Q: What surface of ribonuclease H from Pseudomonadota does this 80-residue minibinder cover?

The target sequence is: MDDTTAAPAASGSGPFVVSTDGASKGNPGPSGWGVVLLEAGVVKFAGGGFIGSQTNQVAELVAAIEGLSRVPEGAQVELQSDSQYTLKGLTEWRAGWERNGWRNSTGGPVANKEYWQRLFALADKRKVTTRKVKGHSGDPLNERADALANKGVASRAALVLE

The starting binder is: SREARDRLRRKLLRKGKKKVKRVMAQANPDDQKVVRRLDRDFKKEIKAAKTLSEIEMVFDQFQALLNQHVLKMQKKRAAQ

In silico complex, binder last:
């Protein structure tokens, strides 16, 4: 029953790079996401948005979700983030969570399960590699994503563009 | 190594203790019960974790749960 796939932000030629960053004024506090998407070195999307009062971790997960959702299904993409939480969940912790039924060793629920499941579903429909970046002066794309996340928070709009 | 793991555990236990203290100072008795449960579970889990990655995961999960509860506390106060 898949009618038409959502139009991708890019043509599908790749290679794709998506830089994502979450922002939060307080933890918890007013939060936002920022994304810069490149196809073959050309910016195809640069935007962000406000997501209300959330935790910093949710902001990072939402940023990754917003970023990957704009990459065509089946495409190879490098996901760039300064979030150890996001990247380690994708690369190291997922298998244990799925094997253990999304429960920790004391029987309690894995935090942010629904956000993780959304992110994993998006990642599964693409060919994702990850790159950890420094969240300060070391990476220009991350600085742009950070600025967009903060623009989202400041504007309180669901979508802002660079 | 075991030394690296123990060093990380001690660092994260100290960070956790500071956060719990700040949250407890703001919490009513019902919320304090929740925070004490989260703290107790965190202490058990971080001691049981066997790798640096697991220790980091346990701490990040604890922070997520605690901060989610703080958000609930803030929403309750705003609704009153």
């Amino acid at each position: 029953m898949d009618d038409t796939t959502a139009a991708p932000a890019a043509s599908g030629s790749g290679p794709f790079v998506v830089s994502t960053d979450g922002a939060s004024k307080g933890n918890p506090g007013p939060s936002g996401w920022g994304v810069v998407l490149l196809e073959a070195g050309v910016v195809k999307f640069a935007g962000g948005g406000f997501i209300g009062s959330q935790t910093n971790q949710v902001a990072e997960l939402v940023a990754a979700i917003e970023g990957l959702s704009r990459v065509p299904e089946g495409a190879q993409v490098e996901l760039q983030s300064d979030s150890q939480y996001t990247l380690k969940g994708l690369t190291e912790w997922r298998a244990g969570w799925e094997r253990n039924g999304w429960r920790n060793s004391t029987g309690g629920p894995v935090a942010n399960k629904e956000y993780w499941q959304r992110l994993f579903a998006l990642a599964d429909k693409r060919k994702v590699t990850t790159r950890k970046v420094k969240g300060h002066s070391g990476d220009p794309l991350n600085e742009r994503a950070d600025a967009l996340a903060n623009k989202g928070v400041a504007s309180r709009a669901a979508l802002v563009l660079e | 190594s075991r030394e690296a793991r123990d060093r990380l555990r001690r660092k994260l236990l100290r960070k956790g203790k500071k956060k719990v203290k700040r949250v407890m100072a703001q919490a009513n008795p019902d919320d304090q019960k929740v925070v004490r449960r989260l703290d107790r579970d965190f202490k058990k889990e971080i001691k049981a974790a066997k790798t640096l990655s697991e220790i980091e995961m346990v701490f990040d999960q604890f922070q997520a749960l605690l901060n989610q509860h703080v958000l609930k506390m803030q929403k309750k106060r705003a609704a009153q």

A: It covers a patch running from the target's N27 and P28, past S53, T55 and Q57, to the helical residues Y85, K88, E92, W93 and W97 and the loop residues between N104 and N112. The binder's third helix supplies most of the contacts, while its second reaches the target's N104 and T106. All structures and outcomes here are computed predictions, untested by experiment.

Q: The first trial is A48->R, in the binder's second helix. What does it do?

A: The swap is predicted to be neutral. Alanine has no lasting contact with the target, whereas arginine reaches far enough to hydrogen bond to the backbone of target S105. That bond brings no clear advantage, so the starting design remains the incumbent, the best so far and the basis for the next swap.

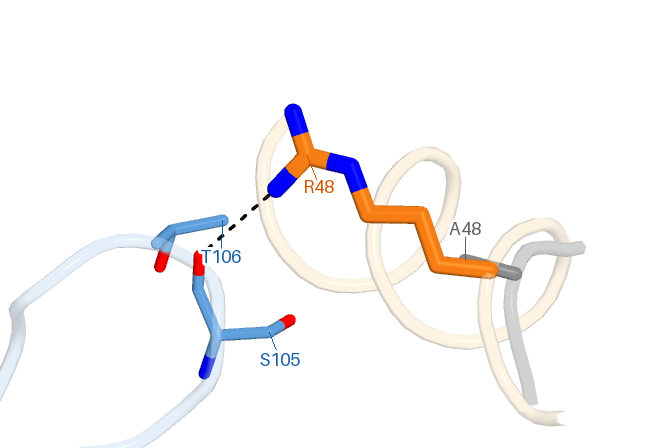
A48->R near target S105 and T106, with the old side chain gray, the new one orange and target residues blue. The close-ups each come from a single predicted structure, whose polar contacts are dashed; some don't hold up in repeat predictions, and the text doesn't count them.

Q: What about Q61->R, in the third helix?

A: It is predicted to be strongly deleterious. Glutamine rests against target V110 and A111 and hydrogen bonds to the A111 backbone. With arginine, the binder cannot be placed reliably, perhaps because a longer, charged side chain does not fit against this loop.

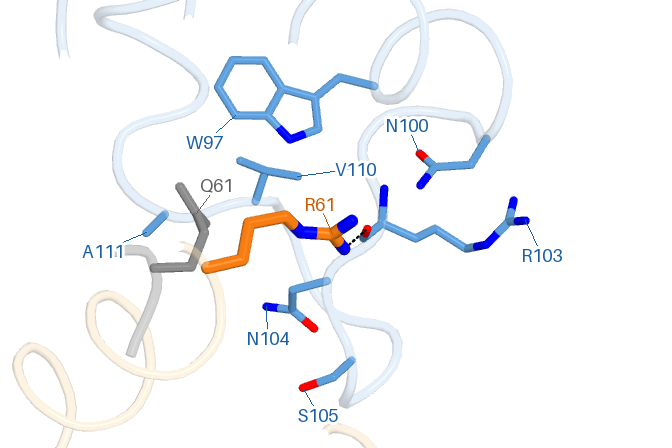
Q61->R with surrounding target residues, including W97, N104, V110 and A111.

Q: How does S53->E, early in the binder's third helix, fare?

A: A strongly deleterious effect is predicted. The serine hydrogen bonds to target E92 and W93, which glutamate only grazes. Binder M57 also loses its packing against target W97, as do binder E45 and Q61 against target N104 and V110. A larger, negative side chain beside E92 plausibly unsettles this whole region.

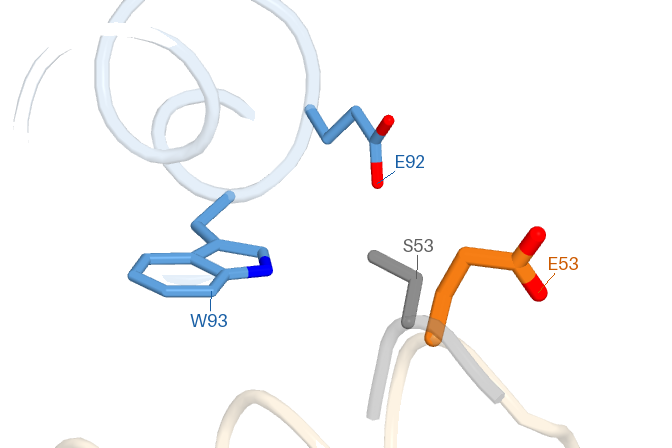
The binder's S53->E beside target E92 and W93.

Q: And L71->V, farther along that helix?

A: This trial is predicted to be strongly deleterious. Leucine lies against target P28 and S53, but the shorter valine keeps only P28. Elsewhere, binder N67 leaves target N27, and binder S53 loses its backbone hydrogen bond with target W93. Reduced reach may matter, as may valine's poorer fit to a helix.

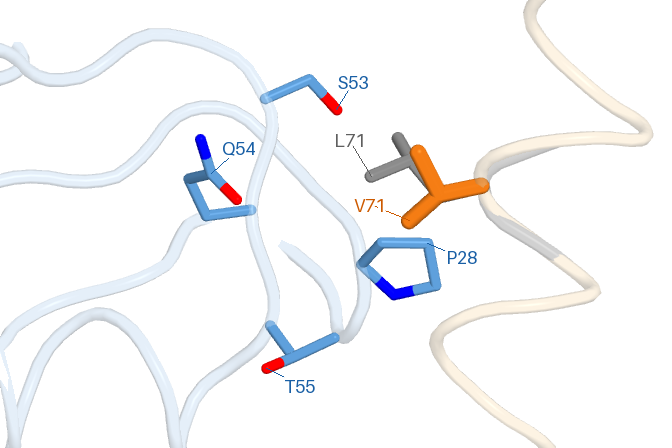
L71->V with target P28, S53, Q54 and T55.

Q: What happens with Q63->N, in the middle of the third helix?

A: The prediction is deleterious. Both amides only brush target Q57. Binder N67 gains a hydrogen bond to Q57 and binder Q68 settles against target T55, but binder M57 and N67 lose their packing on target W97 and N27, respectively. The losses may outweigh the gains.

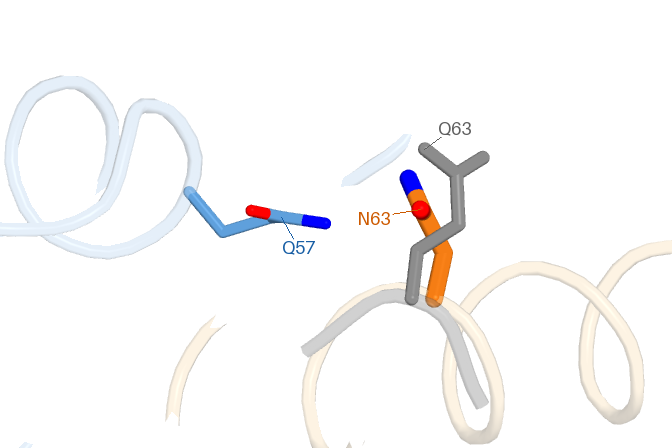
Q63->N next to target Q57.

Q: What does L71->I do to the binder?

A: It is predicted to be deleterious, though less so than valine. Isoleucine keeps the contact with target P28 and trades target S53 for Q54. Since it is the same size as leucine, the likely issue is shape: it branches right beside the helix backbone.

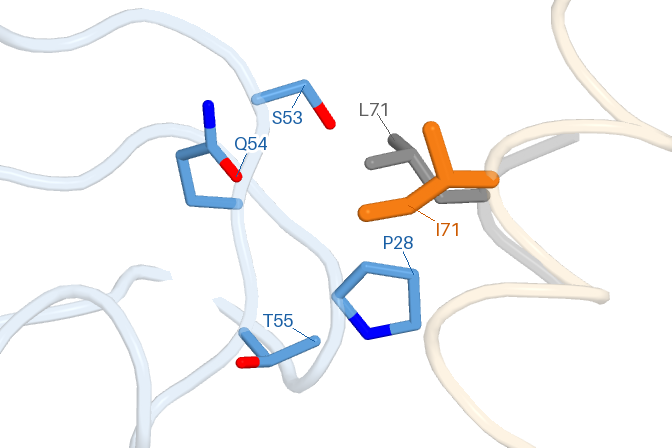
L71->I with target P28, S53, Q54 and T55.

Q: In the second helix, how does E45->K turn out?

A: Reversing this charge is predicted to be strongly deleterious. Glutamate nestles against target N104 and T106 and hydrogen bonds to both, while the lysine variant has no dependable bound position. Lysine's side chain cannot accept hydrogen bonds, which may be what this loop requires.

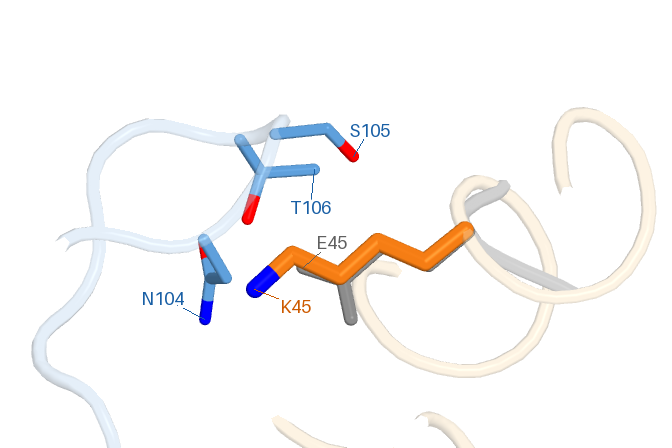
E45->K laid onto the earlier design's pose, near target N104, S105 and T106.

Q: What comes of Q68->L, in the third helix?

A: That swap is predicted to be neutral. Glutamine's hydrogen bond to target N112 gives way to leucine packing against target T55. One contact seems to compensate for the other, and the incumbent keeps its glutamine.

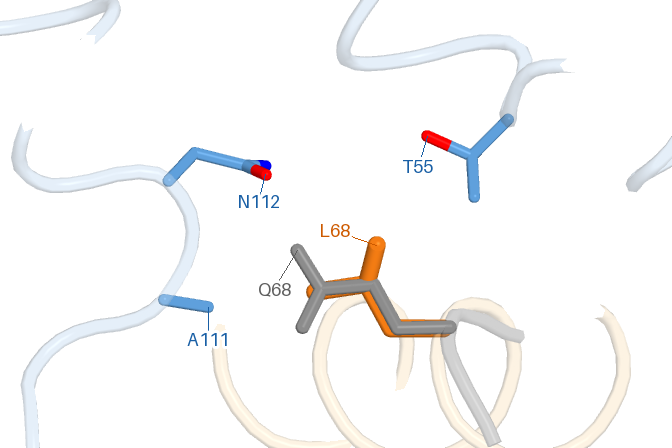
Q68->L among target T55, A111 and N112.

Q: And L71->K on the same helix?

A: Lysine is predicted to be strongly deleterious here. It still touches target P28, and it replaces leucine's packing against target S53 with a hydrogen bond to that residue's backbone. A flexible, charged chain is apparently a poor substitute for a compact hydrophobic one, even with the added bond.

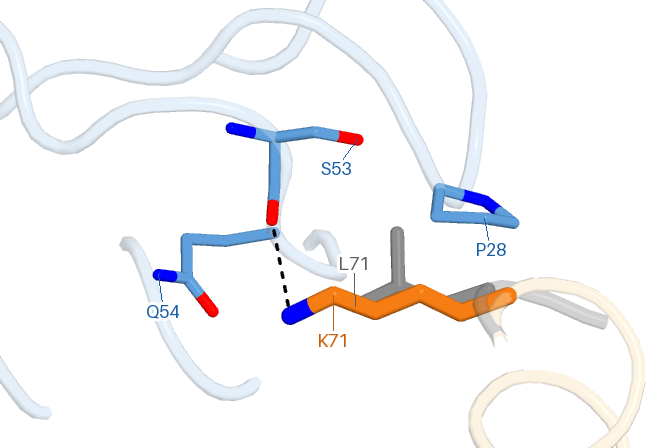
L71->K beside target P28, S53 and Q54.

Q: How does the binder respond to A64->I, midway along the third helix?

A: The predicted effect is strongly deleterious. Alanine sits close to target Q57, linked by a backbone hydrogen bond, and with isoleucine no trustworthy arrangement of the complex emerges. The helix probably lies too near the target for a bulky, branched side chain.

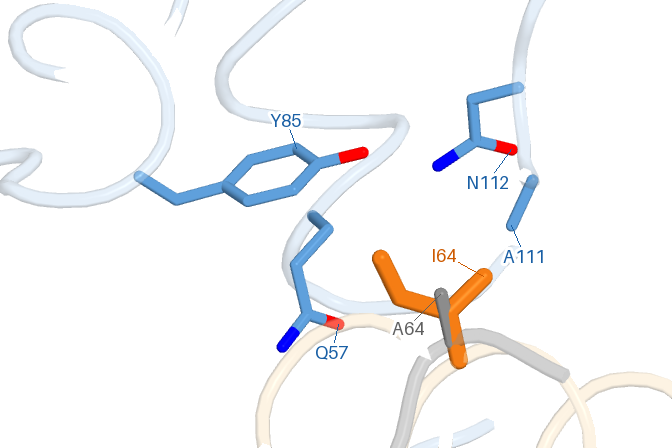
A64->I with target Q57, Y85, A111 and N112.

Q: What about K19->Q, in the binder's first helix?

A: It comes out neutral in the prediction. Lysine only skims target N27, and glutamine makes no consistent contact. Binder E45 shifts, gaining hydrogen bonds to target S105 and the T106 backbone while losing its packing against N104. Position 19 looks peripheral, and the swap is not kept.

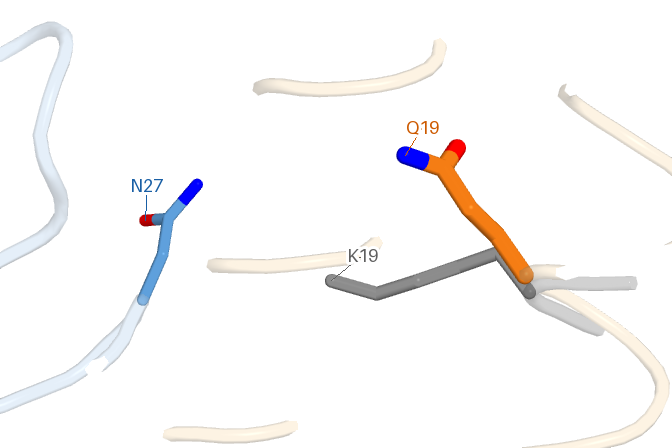
K19->Q near target N27.

Q: What is the outcome for the binder's A64->Y?

A: Tyrosine is predicted to be strongly deleterious. Where alanine allows a backbone hydrogen bond with target Q57, the aromatic ring leaves the binder's placement uncertain. Together with isoleucine, this suggests a shortage of room at position 64.

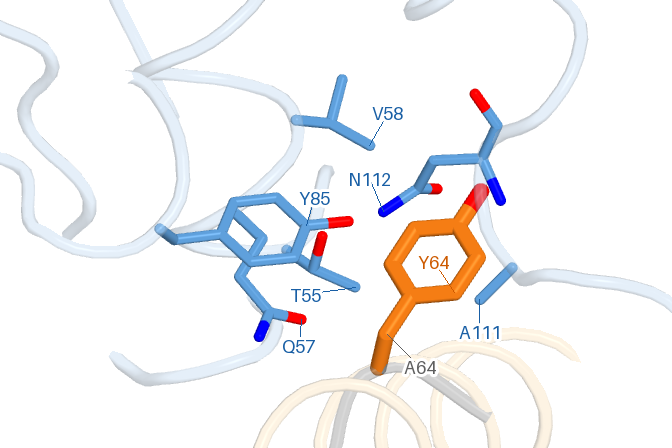
A64->Y laid onto the earlier design's pose, among target residues including Q57, Y85, A111 and N112.

Q: How does E45->Q in the second helix compare with the incumbent?

A: The change is predicted to be neutral. Glutamine keeps the hydrogen bond and packing with target T106 but lets go of N104. The negative charge thus seems dispensable when the side chain can still accept a hydrogen bond. The incumbent retains glutamate.

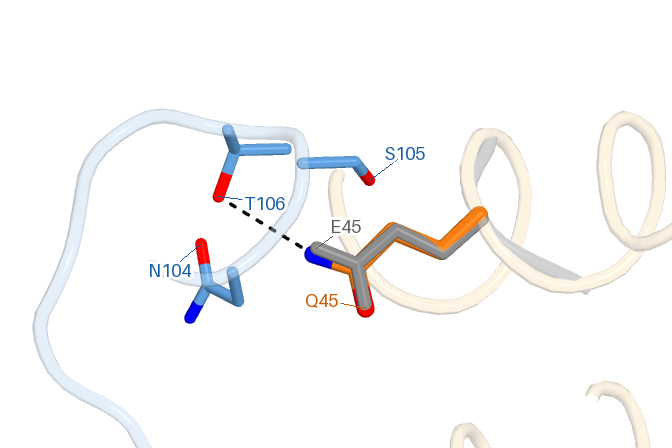
E45->Q beside target N104, S105 and T106.

Q: And E45->R at that position?

A: A strongly deleterious result is predicted. In place of glutamate's hydrogen bonds to target N104 and T106, there is no reliable complex to inspect. Like lysine, arginine is long, positive and a hydrogen bond donor, a combination that appears not to suit this loop.

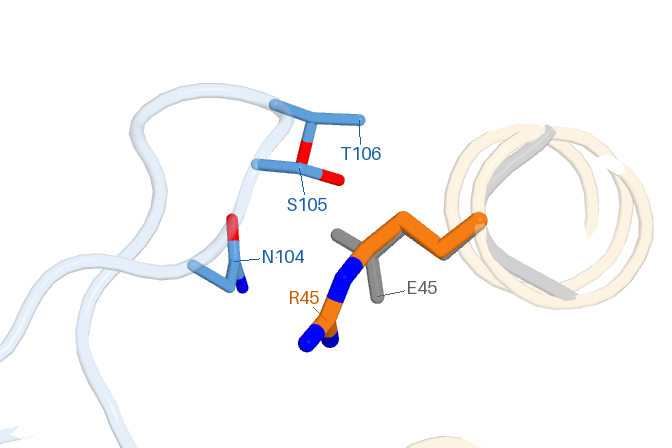
E45->R laid onto the earlier design's pose, with target N104, S105 and T106.

Q: What does E45->D do there?

A: Aspartate is predicted to be neutral, so it is not adopted. The shorter acid gives up target N104 and T106 and hydrogen bonds to S105 between them. The loop seems able to engage an oxygen acceptor in several ways, which fits glutamate, glutamine and aspartate faring alike.

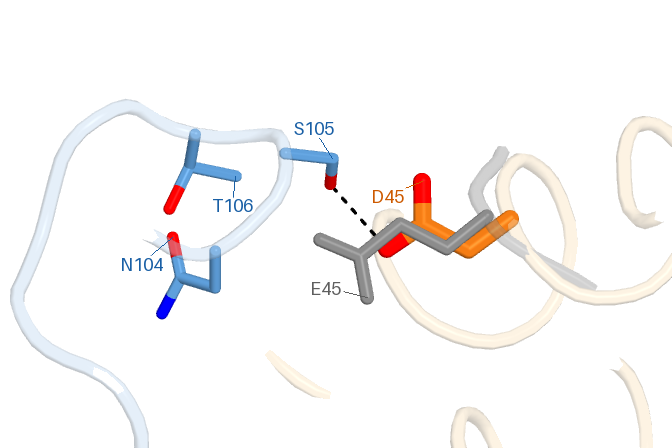
E45->D near target N104, S105 and T106.

Q: How about L71->W, in the third helix?

A: This swap is predicted to be strongly deleterious. Leucine fits against target P28 and S53, whereas the tryptophan variant finds no convincing placement, possibly because the ring is too large. Leucine outperforms smaller, differently branched, charged and larger replacements, and the starting design is still the incumbent.

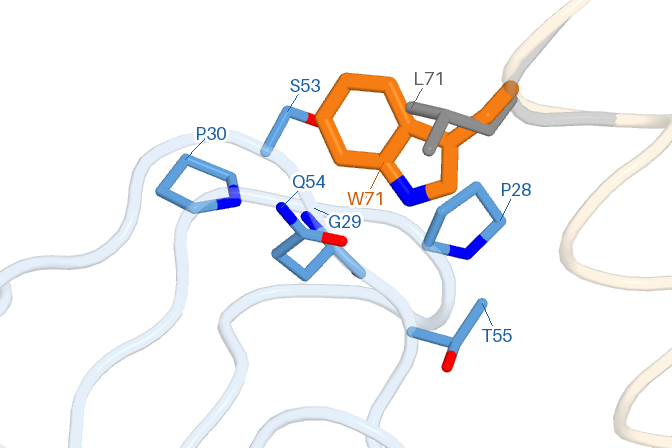
L71->W laid onto the earlier design's pose, near target residues including P28, S53 and Q54.

Q: What follows from Q63->D in that helix?

A: It is predicted to be beneficial, and this design becomes the incumbent. Glutamine hardly reaches target Q57, but aspartate hydrogen bonds to it. Binder A64 now packs against Q57, binder N67 hydrogen bonds to it while leaving target N27, and binder Q68 meets target T55.

The similarly sized asparagine produces the same shifts at N67 and Q68 yet is deleterious, so those alone cannot explain the gain. More likely, the carboxylate is a better partner for the amide of Q57. This variant also preserves binder M57's contact with target W97.

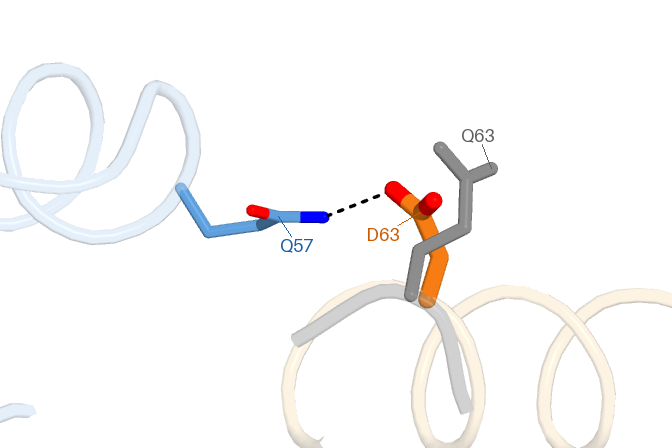
Q63->D next to target Q57.

Q: With D63 carried forward, what does the binder's Q61->N do?

A: The prediction is beneficial, making this the new incumbent. Asparagine keeps the packing against target V110 and the hydrogen bond to the A111 backbone. It gives up packing on A111 but adds a hydrogen bond to the backbone of target P109. A shorter amide seems to match the loop's backbone more closely, consistent with the poor showing of the long arginine.

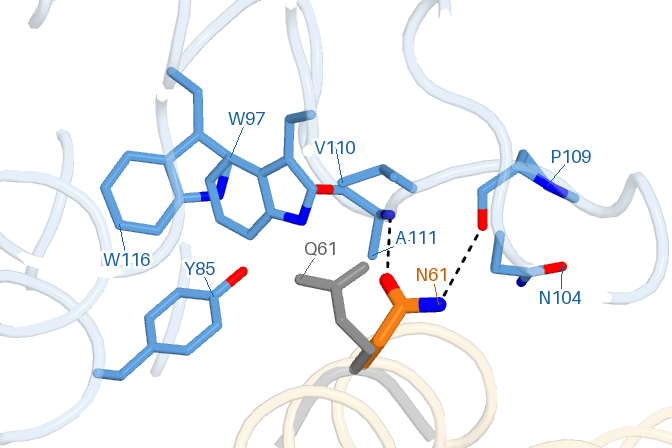
Q61->N with surrounding target residues, including P109, V110 and A111.

Q: Which design is best overall?

A: The one combining Q63->D and Q61->N. Together the swaps are predicted to be strongly beneficial relative to the start, and the interface is modelled with confidence.

Its sequence is: SREARDRLRRKLLRKGKKKVKRVMAQANPDDQKVVRRLDRDFKKEIKAAKTLSEIEMVFDNFDALLNQHVLKMQKKRAAQ

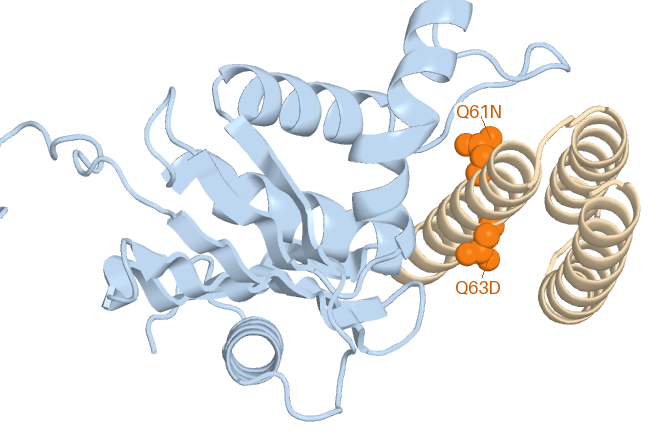
The whole final complex, with the target pale blue, the binder pale orange and the side chains that differ from the start as orange spheres.

Q: So what does this target want from a binder?

A: The predictions favor a closely seated third helix with short polar side chains near its middle: aspartate at 63 for target Q57, and asparagine at 61 for the backbone of target P109 and A111. They also favor a small alanine at 64, serine at binder position 53 beside target E92 and W93, and leucine at 71 against target P28 and the nearby strand. On the second helix, position 45 does best with a hydrogen bond acceptor, whether glutamate, glutamine or aspartate.

Binder M57 and D60 cover the target's aromatic patch, and binder E56 forms a salt bridge with target K88, though no swap tests these directly. Binder positions 19, 48 and 68 each tolerate the one change tried. The predictions argue against long positive side chains at 45 or 61, glutamate at 53, asparagine at 63, bulk at 64, and replacing the leucine at 71.